Scientist: How does an antibody grip a mostly helical surface that mixes hydrophobic side chains with polar and charged ones? The target is the NIF system FeS cluster assembly NifU C-terminal domain-containing protein from Bacillota.

Target sequence: MSTATRAEIEGVLDTYVRPSLASHQGNVVVVDYTDKVLRIRLTGKCSGCPSAQLTTEELISATIKEHIPEIEDVILVSGVSDELIAQAKAILQNGHL

Starting VH and VL: VH: QVQLVQSGAEVKKPGSSVKVSCKASGGTFSISAVSWVRQAPGQGLEWMGWIIANYGTTNYAQKFQGRVIITADESSNTAYMELNSLKSEDTAVYYCAKAMDPDDDNPILGFLQAFDIWGQGTMVTVSS VL: DIVLTQTPLSLPVSLGDQASISCRSSQSISKRIASLLFHWYLQKPGQSPKLLIYKASNRASGVPDRFSGSGSGTDFTLKISRVEAEDLGVYFCSQVSLTGTTTFGAGTKLELK

Here is the predicted structure of the unmutated complex.
Amino acid sequence: MSTATRAEIEGVLDTYVRPSLASHQGNVVVVDYTDKVLRIRLTGKCSGCPSAQLTTEELISATIKEHIPEIEDVILVSGVSDELIAQAKAILQNGHL
Amino acid sequence: QVQLVQSGAEVKKPGSSVKVSCKASGGTFSISAVSWVRQAPGQGLEWMGWIIANYGTTNYAQKFQGRVIITADESSNTAYMELNSLKSEDTAVYYCAKAMDPDDDNPILGFLQAFDIWGQGTMVTVSS
Amino acid sequence: DIVLTQTPLSLPVSLGDQASISCRSSQSISKRIASLLFHWYLQKPGQSPKLLIYKASNRASGVPDRFSGSGSGTDFTLKISRVEAEDLGVYFCSQVSLTGTTTFGAGTKLELK
């Protein structure tokens, strides 16, 4: 068992996520990966609908975790405050049960 | 509006290879995956793999890994499936199928979409 | 790999009957994601398959409203409220894995008694 590397995460993004985003003039960047929590940000032009964005986040998170099972959580960071990020993380930890 | 037109039927000997083409007309493959699906006579559907044409990214079913090569030429709107080391059990109709374009509900992961446009199929017969 | 168990494999009907086809998936993922990855296709005699229902419950373009899909999690159902002659053929369920592989059910042949 090994700790996921930045290169491994980028490889999964390049294969399974970025091709779809690029044709919508969008991309994804890795913000950080600490304590088995991957933080990413969608960049460029992507769906602006909140419901479409939530579905997109769930599919991206599930796809990444399927390929790199040691990642426990994937959090989309979109320029919201650190307090909102902390609240989202708390909700996800409570939802594990 | 988009149509997928495949190359004609082929008869092959065991051990040879076949390359089937799939041309999009009335549109492009876009960001959606193009899959290849085969159907042996009287049997069900078997997925072989996909390509995302604008990136060249491929994914193959484990059964065909090492024997199948899926490619695309964006300039001609054509995808190709090559199956090597043919056996009699490879006798089937081979379909190309295009995944749905992204929509508001699932805009990002084209390889996860349903196949909304299918080619007419190409019969490949492998016999001695 | 996903296993899709489709029942029945043969469904004899009279025109005007209701019909119901079930498909059970071995994939253990969230109910919402499972539905997004689950689809139904119809292959009429001598034709290519055609998309019928996508994302468990959405009718594809041109599909009559007598067709409905339902289900979540691992159990999915296709219903036809009044079977017409043009509905005869083989129905396949399908699901995509999160690794991007596609599985089809074995098919249900809808045929006249």

Colleague: It has to cover the greasy patches while leaving buried polar groups a partner. Structures and binding effects here are computed estimates, untested by experiment. Numbering runs sequentially along each chain, and the parent sequence is the best design so far.

Scientist: Take VH P to S at position 107 with I to F at position 108. P107's backbone hydrogen-bonds to target H24; I108's bonds to target S20, while its side chain meets L21, T56 and I60.

Colleague: That candidate ranks worse and cannot be placed reliably. The ring may crowd the site, or serine may loosen the loop.

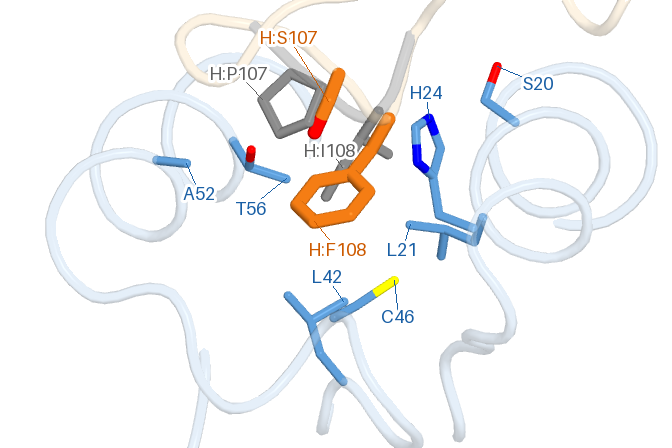
VH P to S at position 107 and I to F at position 108 near target S20, L21, H24 and T56, with old side chains gray, new ones orange and target residues blue. Here and below, any dashes link polar atoms that lie close in one sampled model; a bond that most other predictions lack is treated as absent in the text.

Scientist: What about VH N to S at position 54, which grazes target S23, and P to L at position 107?

Colleague: The ranking holds about level, so the parent sequence stays. VH S54 makes no lasting contact, L107 leans on target H24 and T56, and VH I108 loses target I60. Gains and losses may cancel.

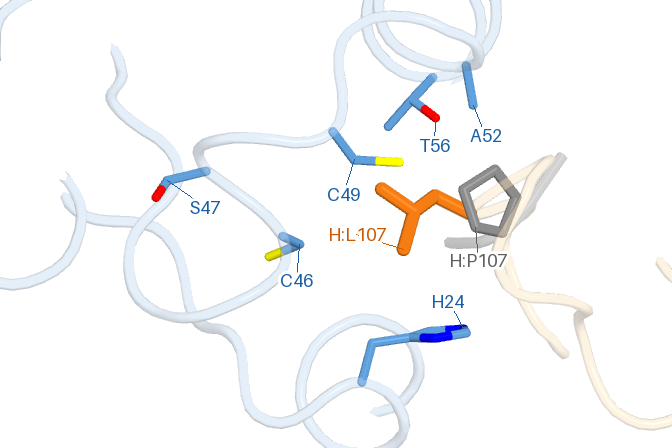
VH P to L at position 107 near target H24 and T56.

Scientist: Suppose VH takes Y to W at position 55, D to P at position 104 and F to Y at position 111. Y55 covers target R18, P19 and A22, D104 brushes target A52, and F111 meets target Y16.

Colleague: Predicted affinity is essentially unchanged, and nothing carries forward. VH W55 and Y111 add hydrogen bonds to the backbones of target D14 and Y16, P104 skims target H24, and VH I108 loses target I60. The new bonds may merely replace bonds to water.

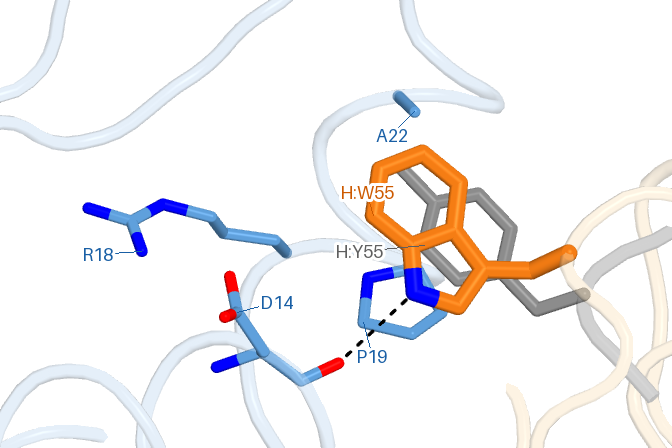
VH Y to W at position 55 near target D14, R18, P19 and A22.

Scientist: Consider VH W to Y at position 50, VH G to F at position 110, and VL I to N at position 33. W50 has no stable contact, G110's backbone bonds to target S20, and I33 rests against target E58 and L59.

Colleague: These are predicted to diminish binding, with no dependable pose. Asparagine plausibly suits target L59 poorly, and a phenyl ring may not fit where glycine sits.

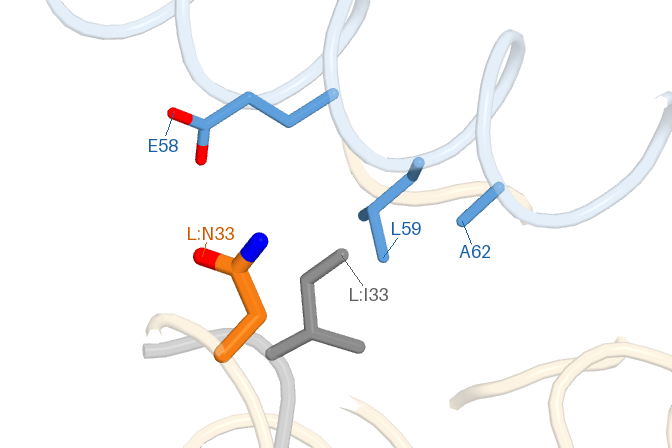
VL I to N at position 33, overlaid on the earlier pose, near target E58 and L59.

Scientist: And VH T to S at position 57, which touches target T15, alongside I to F at position 108?

Colleague: It ranks worse, and its placement is uncertain. Two setbacks sharing VH F108 make that ring a suspect, though neither isolates it.

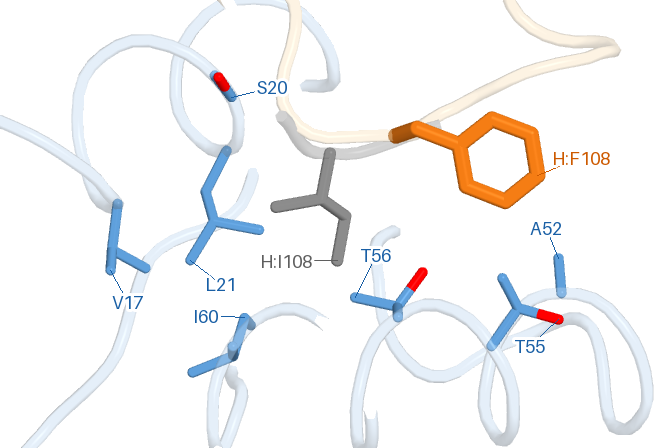
VH I to F at position 108 near target S20, L21, T56 and I60.

Scientist: How about VH Y to F at position 55, beside target P19, with VL R to Y at position 32? R32 hydrogen-bonds to target T55 and forms a salt bridge with E58.

Colleague: Predicted affinity falls, and no trustworthy pose emerges. Tyrosine cannot supply arginine's positive charge, which is one possible cause.

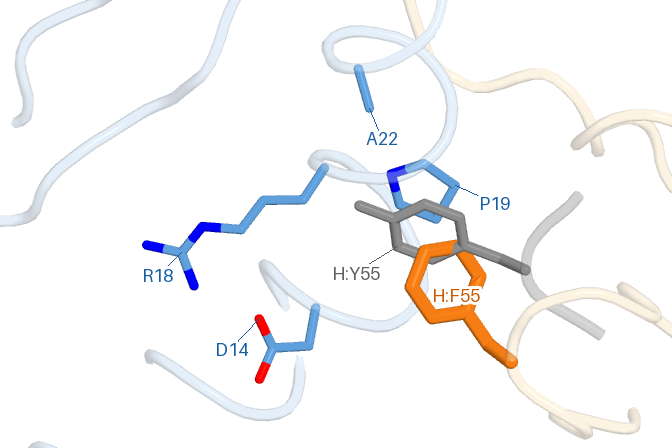
VH Y to F at position 55 near target R18, P19 and A22.

Scientist: What if VL takes R to Q at position 32, and VH takes L to S at position 109, which contacts target L59 and I60?

Colleague: The pair ranks worse, leaving the binding mode unresolved. It removes both a charge and a hydrophobic side chain, and either could matter.

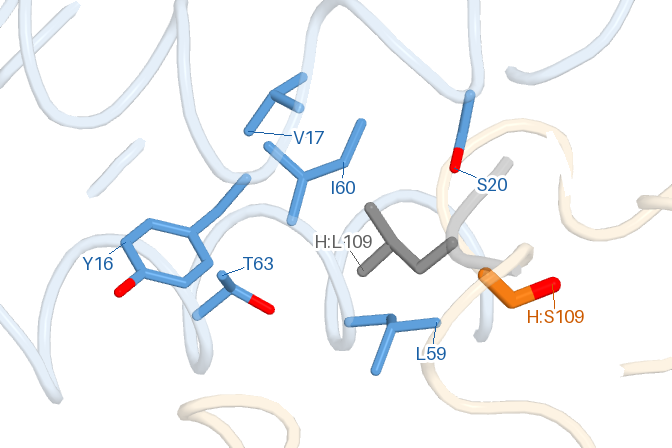
VH L to S at position 109 near target L59 and I60.

Scientist: Take VH F to P at position 111, against target Y16, with VL T to L at position 99, against target H67.

Colleague: Predicted affinity rises sharply, and this becomes the parent sequence. VH P111 keeps target Y16, while VL L99 spans target E66 and H67 and bonds to Y16 through its backbone. VH W50 gains target T15, and the backbone bond to target H24 passes from VH P107 to D103. Proline may brace the loop while leucine covers more surface, but their shares are unknown.

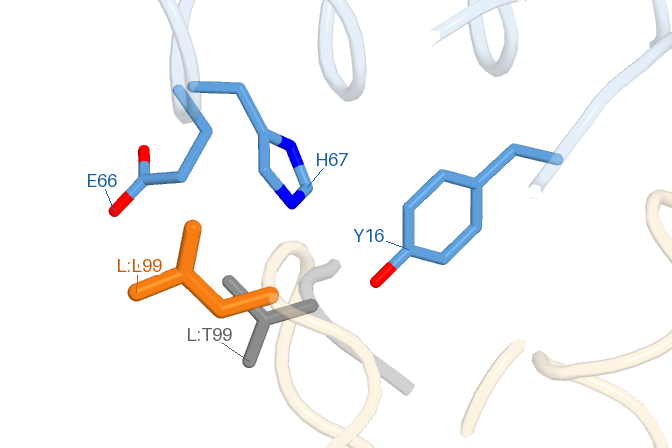
VL T to L at position 99 near target Y16, E66 and H67.

Scientist: Consider VH L to Q at position 109, VH L to W at position 112, and VL I to L at position 33. L109 now contacts target Y16, V17, L59, I60 and T63; L112 meets target Y16, and I33 target E58 and L59.

Colleague: This ranks worse. VH Q109 hydrogen-bonds to target S20 and S23 instead, VH W112 reaches target Y16, L59 and T63, and VL L33 keeps the same neighbors. VH W50 loses target T15 and Y16. The polar bonds perhaps fail to repay the lost hydrophobic contact.

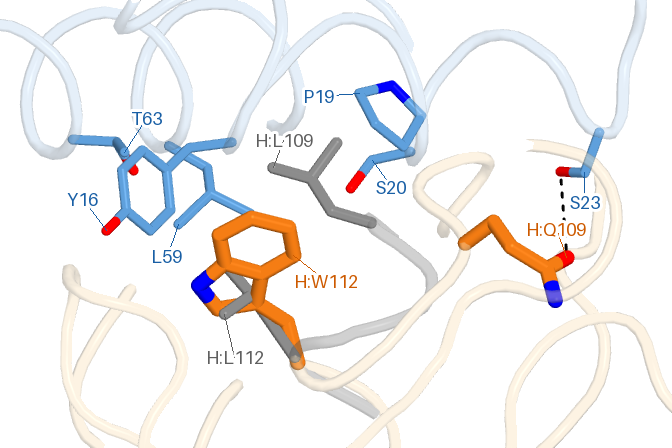
VH L to Q at position 109 and L to W at position 112 near target Y16, S20, S23 and L59, with the old binder overlaid on the new pose.

Scientist: In VL, what about L to Y at position 36, touching target T55, and L to Y at position 98, touching target A62 and E66?

Colleague: They are predicted to diminish binding greatly, and no convincing pose forms. One or both rings may be too bulky against the helix.

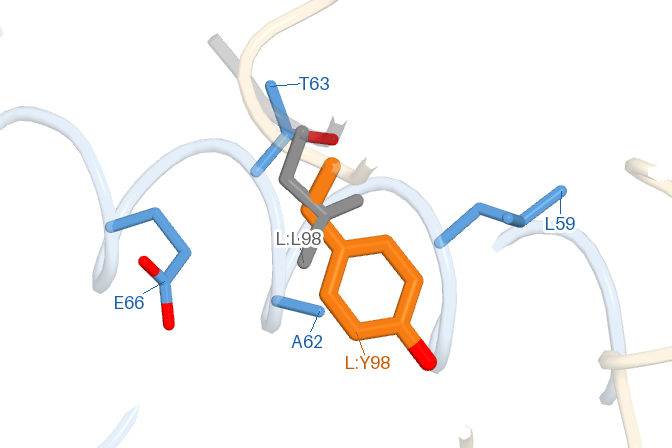
VL L to Y at position 98 near target A62, T63 and E66.

Scientist: And VH I to F at position 108, now only brushing target S20 and L59, with L to Y at position 112, against target Y16?

Colleague: Predicted affinity falls. VH F108 reaches target T56, but Y112 only skims target Y16 and T63, and VH L109 and P111 both lose target Y16. Uncovering that tyrosine may be the cost.

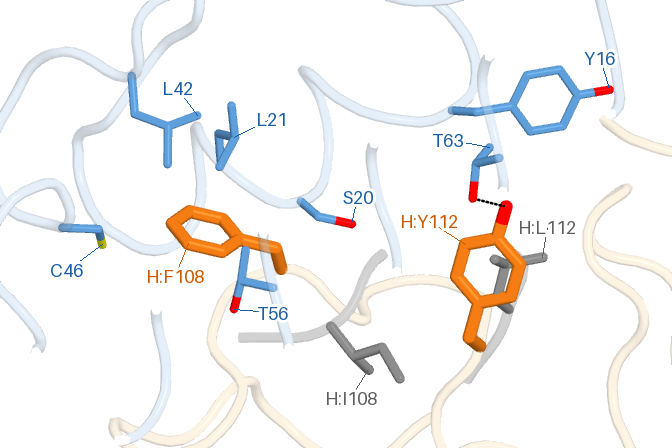
VH I to F at position 108 and L to Y at position 112 near target Y16, T56 and T63.

Scientist: Suppose VH takes Y to L at position 55, G to P at position 110 and L to W at position 112. The old residues meet target P19, S20 and Y16, respectively.

Colleague: The candidate ranks far better and becomes the parent sequence. The pose shifts: VH L55 keeps target P19, W112 keeps target Y16, and P110 trades the backbone bond to target S20 for contact with L59. VH N59 gains a hydrogen bond to target Y16 as VH W50 lets go. Adjacent prolines may preshape the loop, though no edit is isolated, and W112 also appears in an earlier setback.

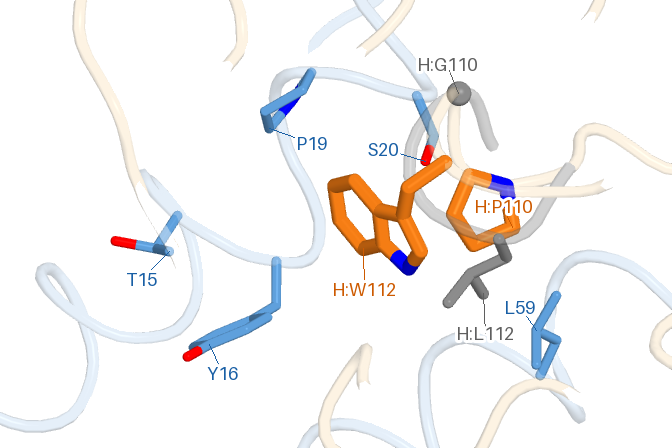
VH G to P at position 110 and L to W at position 112 near target Y16, S20 and L59, with the old binder overlaid on the new pose.

Scientist: What about VH N to S at position 59, bonded to target Y16, and N to G at position 106? N106 bonds to the backbone of target S47 and touches G48 and A52.

Colleague: They are predicted to boost binding, and both join the parent sequence. VH S59 preserves the bond, W50 regains target Y16, and G106 only grazes its target neighbors. Smaller residues may ease the fit, but the contacts don't fully explain it.

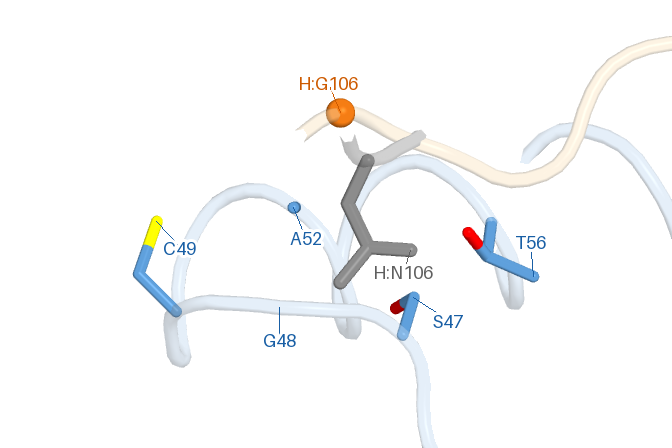
VH N to G at position 106 near target S47, G48 and A52.

Scientist: Take VH I to F at position 108 with W to F at position 112. I108 now nestles among target S20, L21, H24, S47 and T56, and W112 meets target Y16.

Colleague: Predicted affinity falls steeply. VH F108 retains only target S20. VH F112 touches target Y16, L59 and T63, but VH W50 and S59 lose target Y16. The rigid ring may be unable to occupy isoleucine's niche.

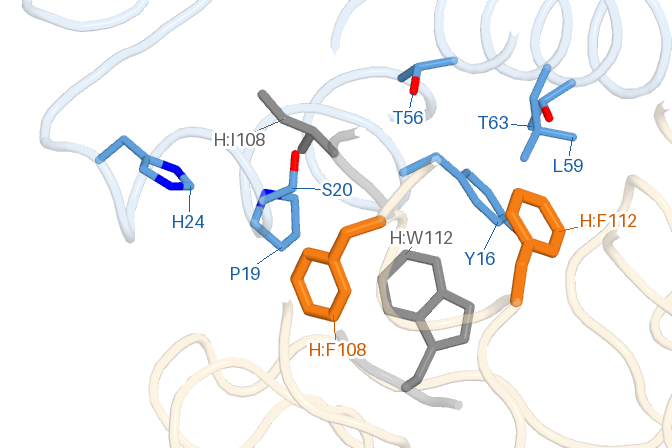
VH I to F at position 108 and W to F at position 112 near target Y16, S20 and L59.

Scientist: And VH P to K at position 102, against target S23 and H24, with L to Y at position 109, now just brushing target S20 and L59?

Colleague: That ranks far worse. VH K102 finds no lasting partner. Y109 touches target L59 and bonds to S20 through its backbone, but VH S59 loses target Y16 and VH D103 loses target H24. The loop probably seats less well.

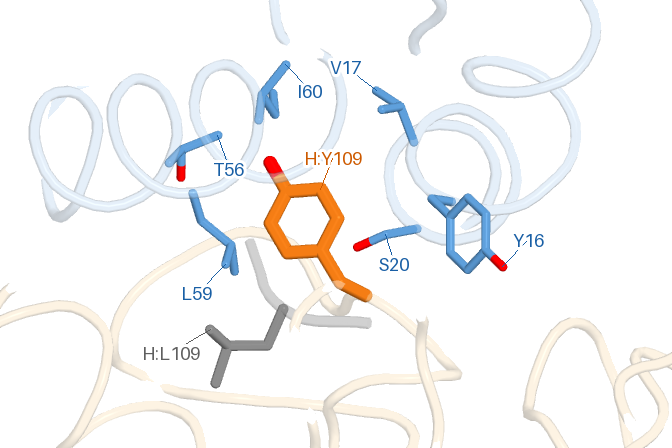
VH L to Y at position 109 near target S20 and L59.

Scientist: Which design comes out best?

Colleague: The one carrying VH L55, S59, G106, P110, P111 and W112 with VL L99. It ranks far better than the start, with a confidently modeled interface.

Its sequences: VH: QVQLVQSGAEVKKPGSSVKVSCKASGGTFSISAVSWVRQAPGQGLEWMGWIIANLGTTSYAQKFQGRVIITADESSNTAYMELNSLKSEDTAVYYCAKAMDPDDDGPILPPWQAFDIWGQGTMVTVSS VL: DIVLTQTPLSLPVSLGDQASISCRSSQSISKRIASLLFHWYLQKPGQSPKLLIYKASNRASGVPDRFSGSGSGTDFTLKISRVEAEDLGVYFCSQVSLLGTTTFGAGTKLELK

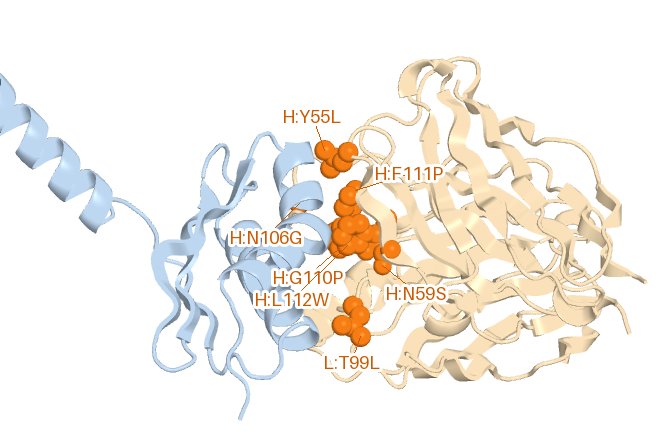
The final complex, with the target pale blue, the binder pale orange and side chains that differ from the start as orange spheres.

Scientist: So what does this target want?

Colleague: The predictions favor surrounding target Y16 with the rings of VH W50 and W112 and a small hydrogen-bonding partner at VH 59. They favor a proline-rich VH loop, with P102 against target S23 and H24, P110 against L59 and P111 against P19 and S20, plus glycine at VH 106 and a branched aliphatic side chain at VH 108. On VL, they favor positive R32 opposite target E58, and aliphatic I33, L98 and L99 along the helix from target L59 to H67.

Candidates rank worse with phenylalanine at VH 108, replacements for VH L109 or VL R32, or tyrosines at VL 36 and 98. Those edits always come with others, so they are cautions rather than isolated effects. Extra hydrogen bonds alone do not ensure higher predicted affinity.